The nanobody in this run covered a largely hydrophobic patch on an NTF2-related export protein from Entamoeba, where a helix meets neighboring strands. All structures and effects on binding described here were computed, and none has been tested experimentally.

Target sequence: MSSAEESITQTAIAAHEFVQLYYALFQSRVDELLKMYHQQAVSNWNGNFFSGIAQIRNHLISLTPGKYDIETYDSQPIGDLAQGGSLLFIVTGRVKYNNNENNSREFYHQFILSRSSENVWFIVSENFRLLR

Starting nanobody: EVQLVESGGGLVQPGGSLRLSCAASGFSSGDYNMAWFRQAPGKEREFVAESLPNGGTNYGASVVGRFTMSRDDSKNTVYLQMNSLRAEDTAVYYCAAILRLDGGRLPAYWGQGTLVTVSS

Here is the predicted structure of the unmutated complex.
Amino acid sequence: MSSAEESITQTAIAAHEFVQLYYALFQSRVDELLKMYHQQAVSNWNGNFFSGIAQIRNHLISLTPGKYDIETYDSQPIGDLAQGGSLLFIVTGRVKYNNNENNSREFYHQFILSRSSENVWFIVSENFRLLR
Amino acid sequence: EVQLVESGGGLVQPGGSLRLSCAASGFSSGDYNMAWFRQAPGKEREFVAESLPNGGTNYGASVVGRFTMSRDDSKNTVYLQMNSLRAEDTAVYYCAAILRLDGGRLPAYWGQGTLVTVSS
């Protein structure tokens, strides 16, 4: 077993678990979800900008609850890897409101994660868009 | 249901010792790096210690030499032995299960925290 094979397996598991964890918390435990955000994170929700954890929290708790069905996700590194780099996640799926199949919308959700000086990943930028 | 439950916090004098425990349920702690973080009032959450499944440990600079982390995966439990406590160690201590993401730490599950107060 090589170090590269272990790293690839752990990265794939972590990428999958990040996405599943995010939406599980988003749907039910917003105060826990907020621990994934950097204190100075920025977030854009359908063209409305929120800066810092307090504004993001207020927006997240104001949202109509929905059931999120994830259809695709991708991740990739961005930025200069010599400086620690960042990760981009792109997620698409559908959200259903009021347990009603006719009240569902496609969504696009983008995250940029960066590492702290203690090598801990945080969401630093987010863009969410309801589509069709 | 995934849970992490910390215990063992309390009031202790400077120079004293305290041992924290974190019991995991709903997953196997042996599959994760387990970690302790802390947050003092008005400050950001700070990394304290990490224990790898293979027995390696890492410590934050402010606690190295004073704190020792250990794990008992047969009991799904991790521990933090805190010695030579100082006032600046006063904080809520959180247990976390860590996923590795591209060489970094991604805390996946958190406990609710246990308060440690160091005061004369």

Numbering runs sequentially along each chain, without an antibody scheme. At the start, the binder's CDR3 lay across the target's helical Ala14, Phe18 and Leu21 and the strand residues Leu87, Phe89, Val120 and Trp121, with framework contacts alongside. Each design was made from the best so far, its parent.

## Design 1: positions 102 and 106

Mutating CDR3 Asp102 to Gly and Leu106 to Val gave a design that scored far below the parent. Asp102 had only grazed the target, whereas Leu106 had rested against its Phe18 and Trp121. The variant could not be placed reliably. Valine's shorter reach or glycine's flexibility may have been responsible.

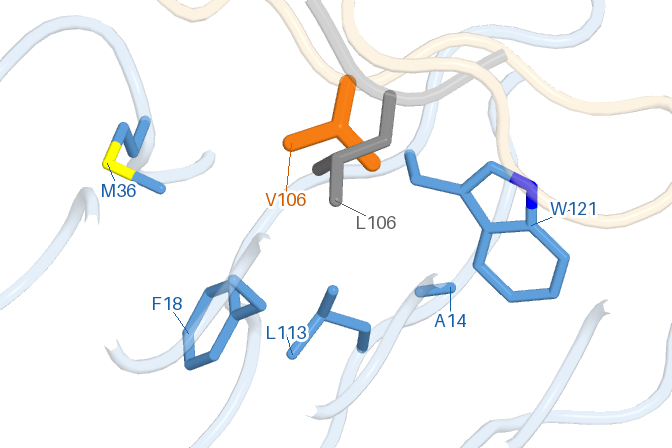
Leu106 to Val near target Phe18 and Trp121, with the old side chain gray, the new one orange and target residues blue. Here and below, any dashes link polar atoms that lie close in one sampled model; only those that persist from model to model count as bonds in the text.

## Design 2: positions 100 and 105

With Arg100 to Thr and Arg105 to Lys in CDR3, the design scored above the parent and replaced it. Arg100 had brushed target Gln10 and Ala14; threonine made no lasting contact. Lys105 kept the hydrogen bonds to the backbone of target Glu118, Asn119 and Trp121 and added packing against Asn119, while binder Tyr109 reached target Leu25. Shedding a bulky, little-used arginine may have helped, but neither mutation was tested alone.

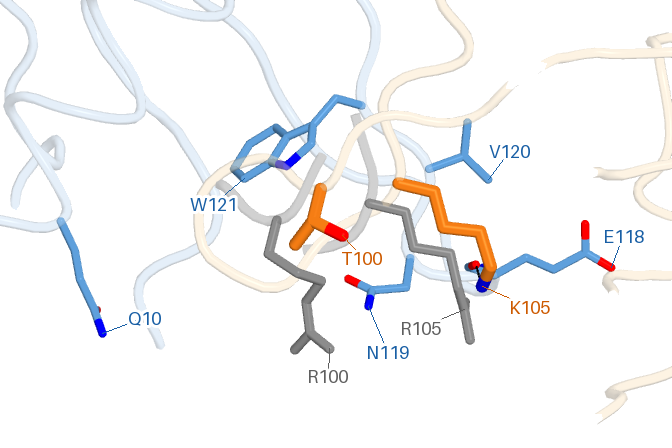
Arg100 to Thr and Arg105 to Lys, with target Gln10 and Glu118 through Trp121.

## Design 3: positions 99 and 107

The CDR3 pair Leu99 to Val and Pro107 to Ser scored far below the parent. Leu99 had been marginally in touch with target Glu17 and Leu21, and Pro107 had leaned on Val120. No dependable binding mode emerged, perhaps because small, polar serine was a poor partner for that valine.

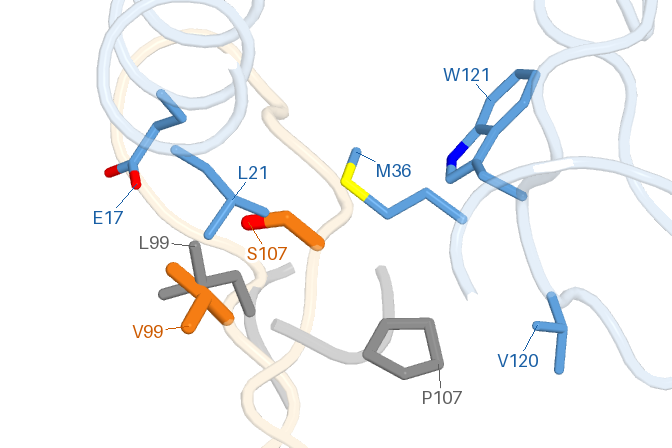
Leu99 to Val and Pro107 to Ser, laid onto the parent's pose near target Glu17, Leu21 and Val120.

## Design 4: positions 99 and 109

Leu99 to Gly with Tyr109 to Phe, both in CDR3, also scored far below the parent, and its placement was uncertain. Tyr109 had covered target Leu21 and Leu25, which phenylalanine should also be able to do. Glycine may have loosened the loop, although the lost tyrosine hydroxyl could also have mattered.

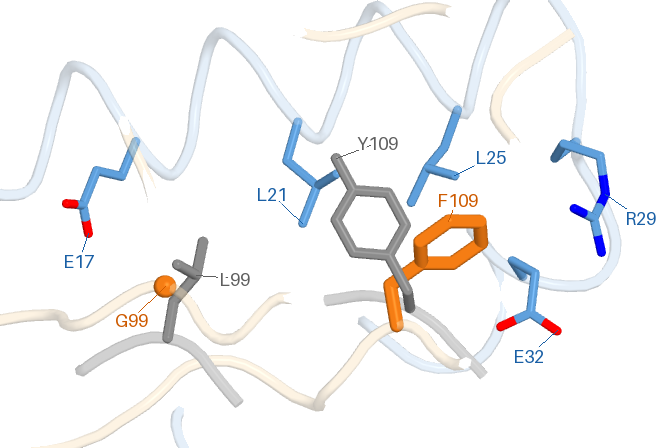
Leu99 to Gly and Tyr109 to Phe beside target Glu17, Leu21 and Leu25.

## Design 5: positions 101, 105 and 106

Three CDR3 mutations, Leu101 to Val, Lys105 to Asn and Leu106 to Tyr, together scored far below the parent. Leu101 had nestled among target Ala14, Leu87, Phe89 and Trp121, Lys105 had bonded to the backbone around Asn119, and Leu106 had met Leu21. Shortening two side chains and enlarging the third plausibly spoiled the fit, but the model was too uncertain to show how.

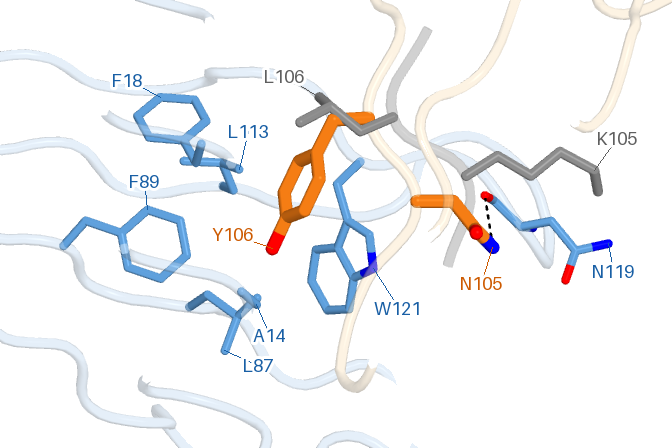
Lys105 to Asn and Leu106 to Tyr, with target Phe18, Asn119 and Trp121.

## Design 6: positions 53 and 102

Pro53 to Ile in CDR2 and Asp102 to Tyr in CDR3 scored above the parent and were carried forward. Position 53 made no persistent target contact with either residue. Asp102 had rested only on target Leu87, but tyrosine spread across Gln10, Ala14, Pro77, Leu81 and Leu87 and hydrogen-bonded to Ser75. It was the likelier contributor, since a ring with a polar tip suits a hydrophobic shelf bordered by serine.

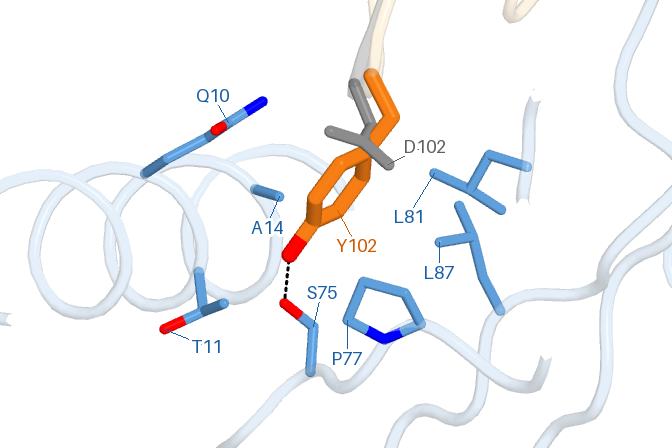
Asp102 to Tyr among target Gln10, Ala14, Ser75, Pro77, Leu81 and Leu87.

## Design 7: positions 103, 105 and 108

Combining Gly103 to Arg, Lys105 to Arg and Ala108 to Pro in CDR3 gave a design scoring far below the parent. The binder shifted, and position 103 traded its backbone hydrogen bond with target Asn119 for one with Arg115. Position 105 lost Glu118, position 108 lost Leu21, and framework Phe37 and Arg45 left target Val120 and Lys35. Arginine had already fitted at 105, so a crowded or constrained loop at 103 or 108 seemed more likely.

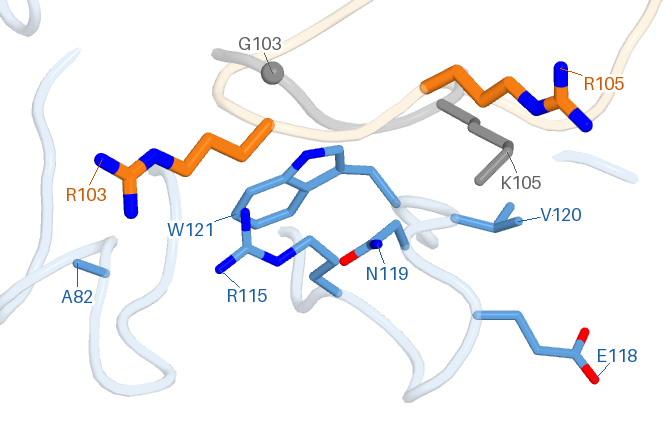
Gly103 to Arg and Lys105 to Arg near target Arg115, Glu118 and Asn119.

## Design 8: positions 102 and 109

Changing CDR3 Tyr102 to Thr and Tyr109 to Met left the design scoring far below the parent. Thr102 made just a backbone hydrogen bond to target Trp121, apparently too short to cover the shelf or reach Ser75. Met109 met target Leu21 instead of Leu25, and framework Phe37 and Arg45 again lost their contacts.

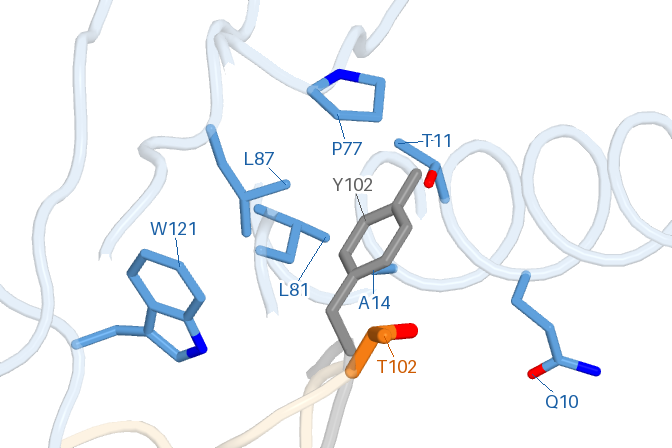
Tyr102 to Thr, with target Pro77, Leu81, Leu87 and Trp121.

## Design 9: positions 103 and 109

Gly103 to Leu and Tyr109 to Asn, both in CDR3, scored far below the parent. Gly103 had bonded through its backbone to target Asn119, and Tyr109 had lain against Leu25. The variant found no convincing position. Glycine may permit a turn that larger residues resist, though asparagine also removed a hydrophobic ring.

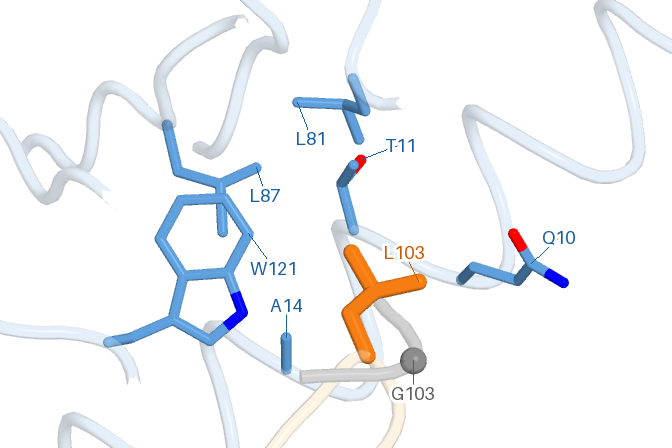
Gly103 to Leu, with target Leu81, Leu87 and Trp121.

## Design 10: positions 101 and 102

The design carrying Leu101 to Ile and Tyr102 to Ser in CDR3 scored below the parent. Isoleucine retained leucine's contacts with target Ala14 and Trp121 and added Phe18. Serine merely skimmed the shelf and lost the Ser75 hydrogen bond, so the missing ring was the more probable cause.

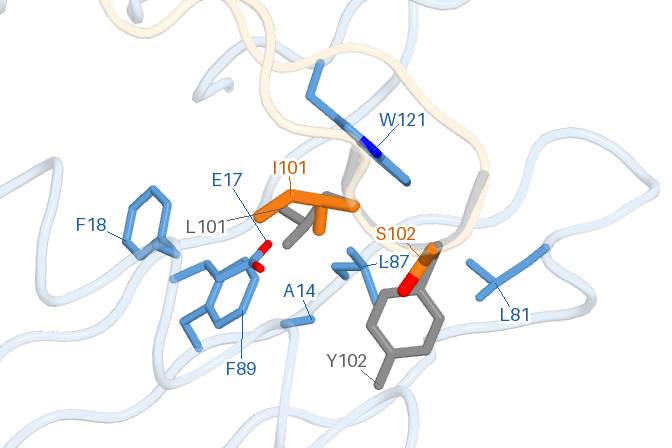
Leu101 to Ile and Tyr102 to Ser near target Ala14, Phe18, Leu87 and Trp121.

## Design 11: positions 101, 105 and 107

Leu101 to Met, Lys105 to Arg and Pro107 to Ile, all in CDR3, scored above the parent and made the new one. The parent's Leu101 had engaged target Ala14 and Trp121; flexible, unbranched methionine also reached Ala15, Leu87 and Phe89. Arg105 and Ile107 kept their predecessors' contacts. Binder Leu99 and Leu106 gained target Glu17 and Phe18, while framework Arg45 lost Lys35 and Glu46 moved away from the like-charged target Glu118. Fuller hydrophobic packing could explain the gain, though no mutation was isolated.

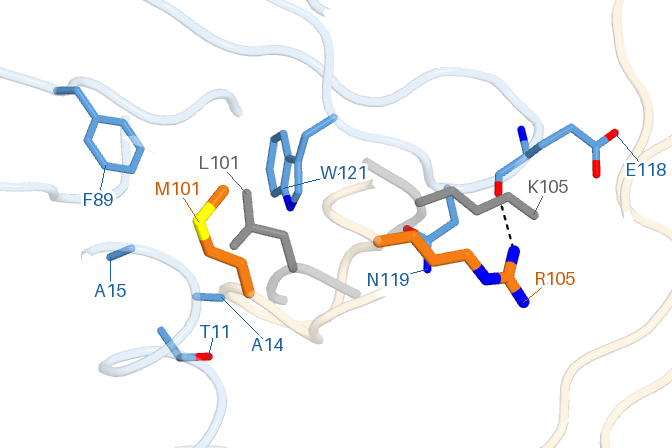
Leu101 to Met and Lys105 to Arg, with target Ala15, Phe89, Glu118 and Trp121.

## Design 12: positions 100 and 101

Thr100 to Ile with Met101 to Leu, in CDR3, scored below the parent. Position 100 stayed at the fringe of target Gln10, Thr11 and Ala14, and leucine kept all of methionine's partners while adding Thr11. The contacts did not explain the drop.

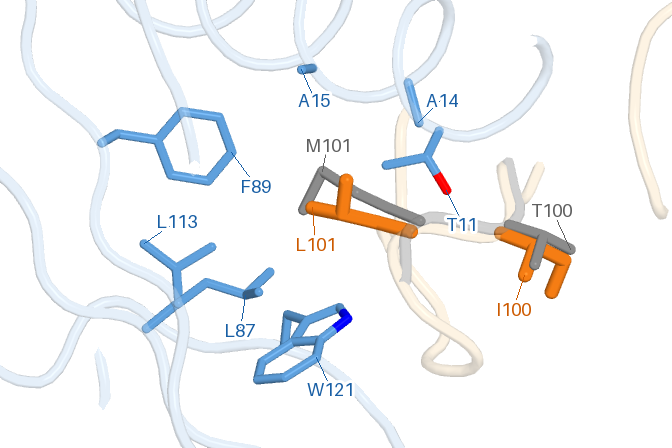
Thr100 to Ile and Met101 to Leu near target Thr11, Ala14, Phe89 and Trp121.

## Design 13: positions 105, 107 and 109

With CDR3 Arg105 to Tyr, Ile107 to Tyr and Tyr109 to Thr, the design scored far below the parent. Tyr105 retained the backbone pairing with target Asn119 and Trp121 but lost the Glu118 hydrogen bond and the packing against Asn119 and Val120. Tyr107 still met Val120, and Thr109 grazed Glu32 instead of Leu21. Framework Phe37 and Trp110 lost target Val120 and Lys35, suggesting that the new rings disturbed the binder's seating.

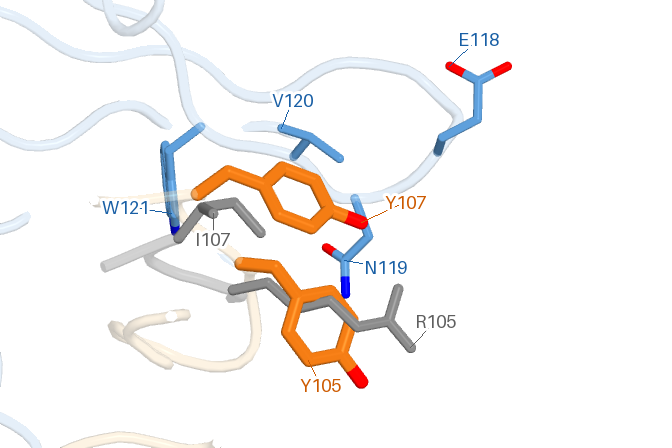
Arg105 to Tyr and Ile107 to Tyr beside target Glu118 through Trp121.

## Design 14: positions 99 and 102

Mutating CDR3 Leu99 to Tyr and Tyr102 to Glu produced a design scoring below the parent. Tyr99 gained a hydrogen bond to target Glu17 but lost Ala14. Glu102 bonded to Thr11 and still touched Leu81 and Leu87, yet gave up Pro77 and Ser75. A carboxylate probably suited this hydrophobic shelf less well than the ring.

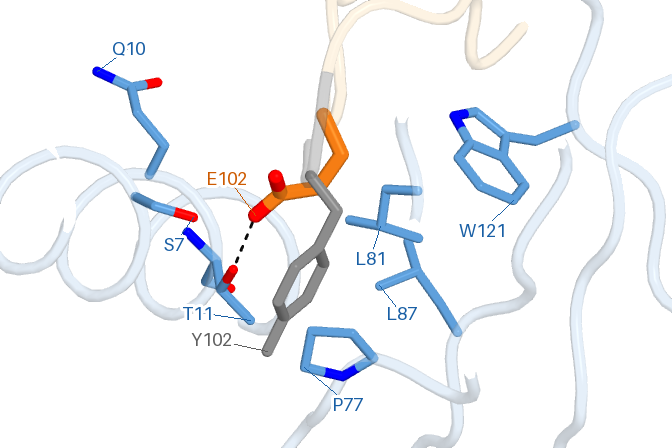
Tyr102 to Glu, with target Thr11, Pro77, Leu81 and Leu87.

## Design 15: positions 100, 108 and 109

Thr100 to Asp, Ala108 to Tyr and Tyr109 to His, all in CDR3, scored about level with the parent, which was retained. Asp100 and His109 gave up faint contacts with the target helix, and Tyr108 brushed Leu21 as alanine had. In this parent, all three positions appeared peripheral.

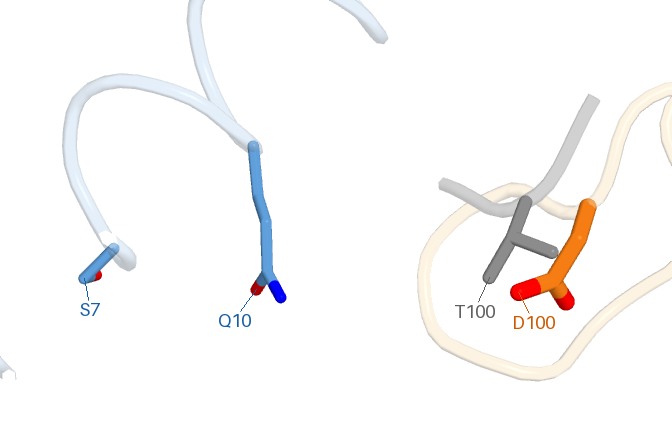
Thr100 to Asp near target Ser7 and Gln10.

## What the predictions favor

Design 11 was the best overall, scoring far above the start with a confidently predicted interface. It carried Pro53 to Ile, Arg100 to Thr, Leu101 to Met, Asp102 to Tyr and Pro107 to Ile, with Arg105 restored.

Final nanobody: EVQLVESGGGLVQPGGSLRLSCAASGFSSGDYNMAWFRQAPGKEREFVAESLINGGTNYGASVVGRFTMSRDDSKNTVYLQMNSLRAEDTAVYYCAAILTMYGGRLIAYWGQGTLVTVSS

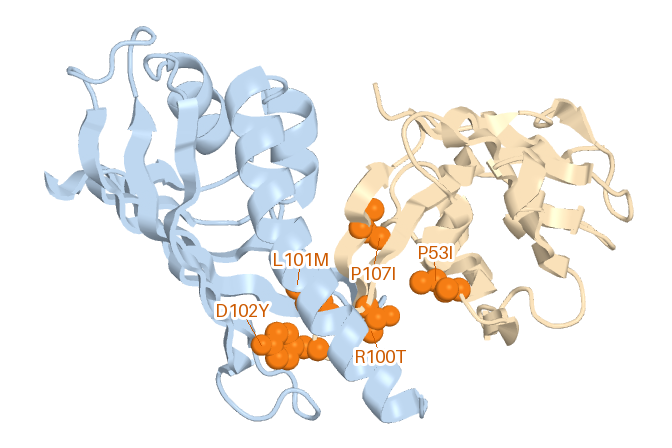
The final complex, with the target pale blue, the binder pale orange and side chains differing from the start as orange spheres.

The predictions favored a hydrophobic CDR3 core: methionine at 101 among target Ala14, Ala15, Leu87, Phe89 and Trp121, and tyrosine at 102 covering Pro77, Leu81 and Leu87 while bonding to Ser75. Leucines at 99 and 106 lay along the target helix, and isoleucine or proline at 107 joined framework Phe37 against target Val120. Glycine at 103 and a long, basic arginine or lysine at 105 supported hydrogen bonding to the target backbone from Glu118 to Trp121.

The models argued against small or acidic residues at 102, bulk at 103, shorter side chains at 99 and 106, and changes that pulled Phe37 off Val120. Positions 100, 108 and 109 tolerated some substitutions in the final parent. Because mutations always came in groups, each single-position preference remained an inference.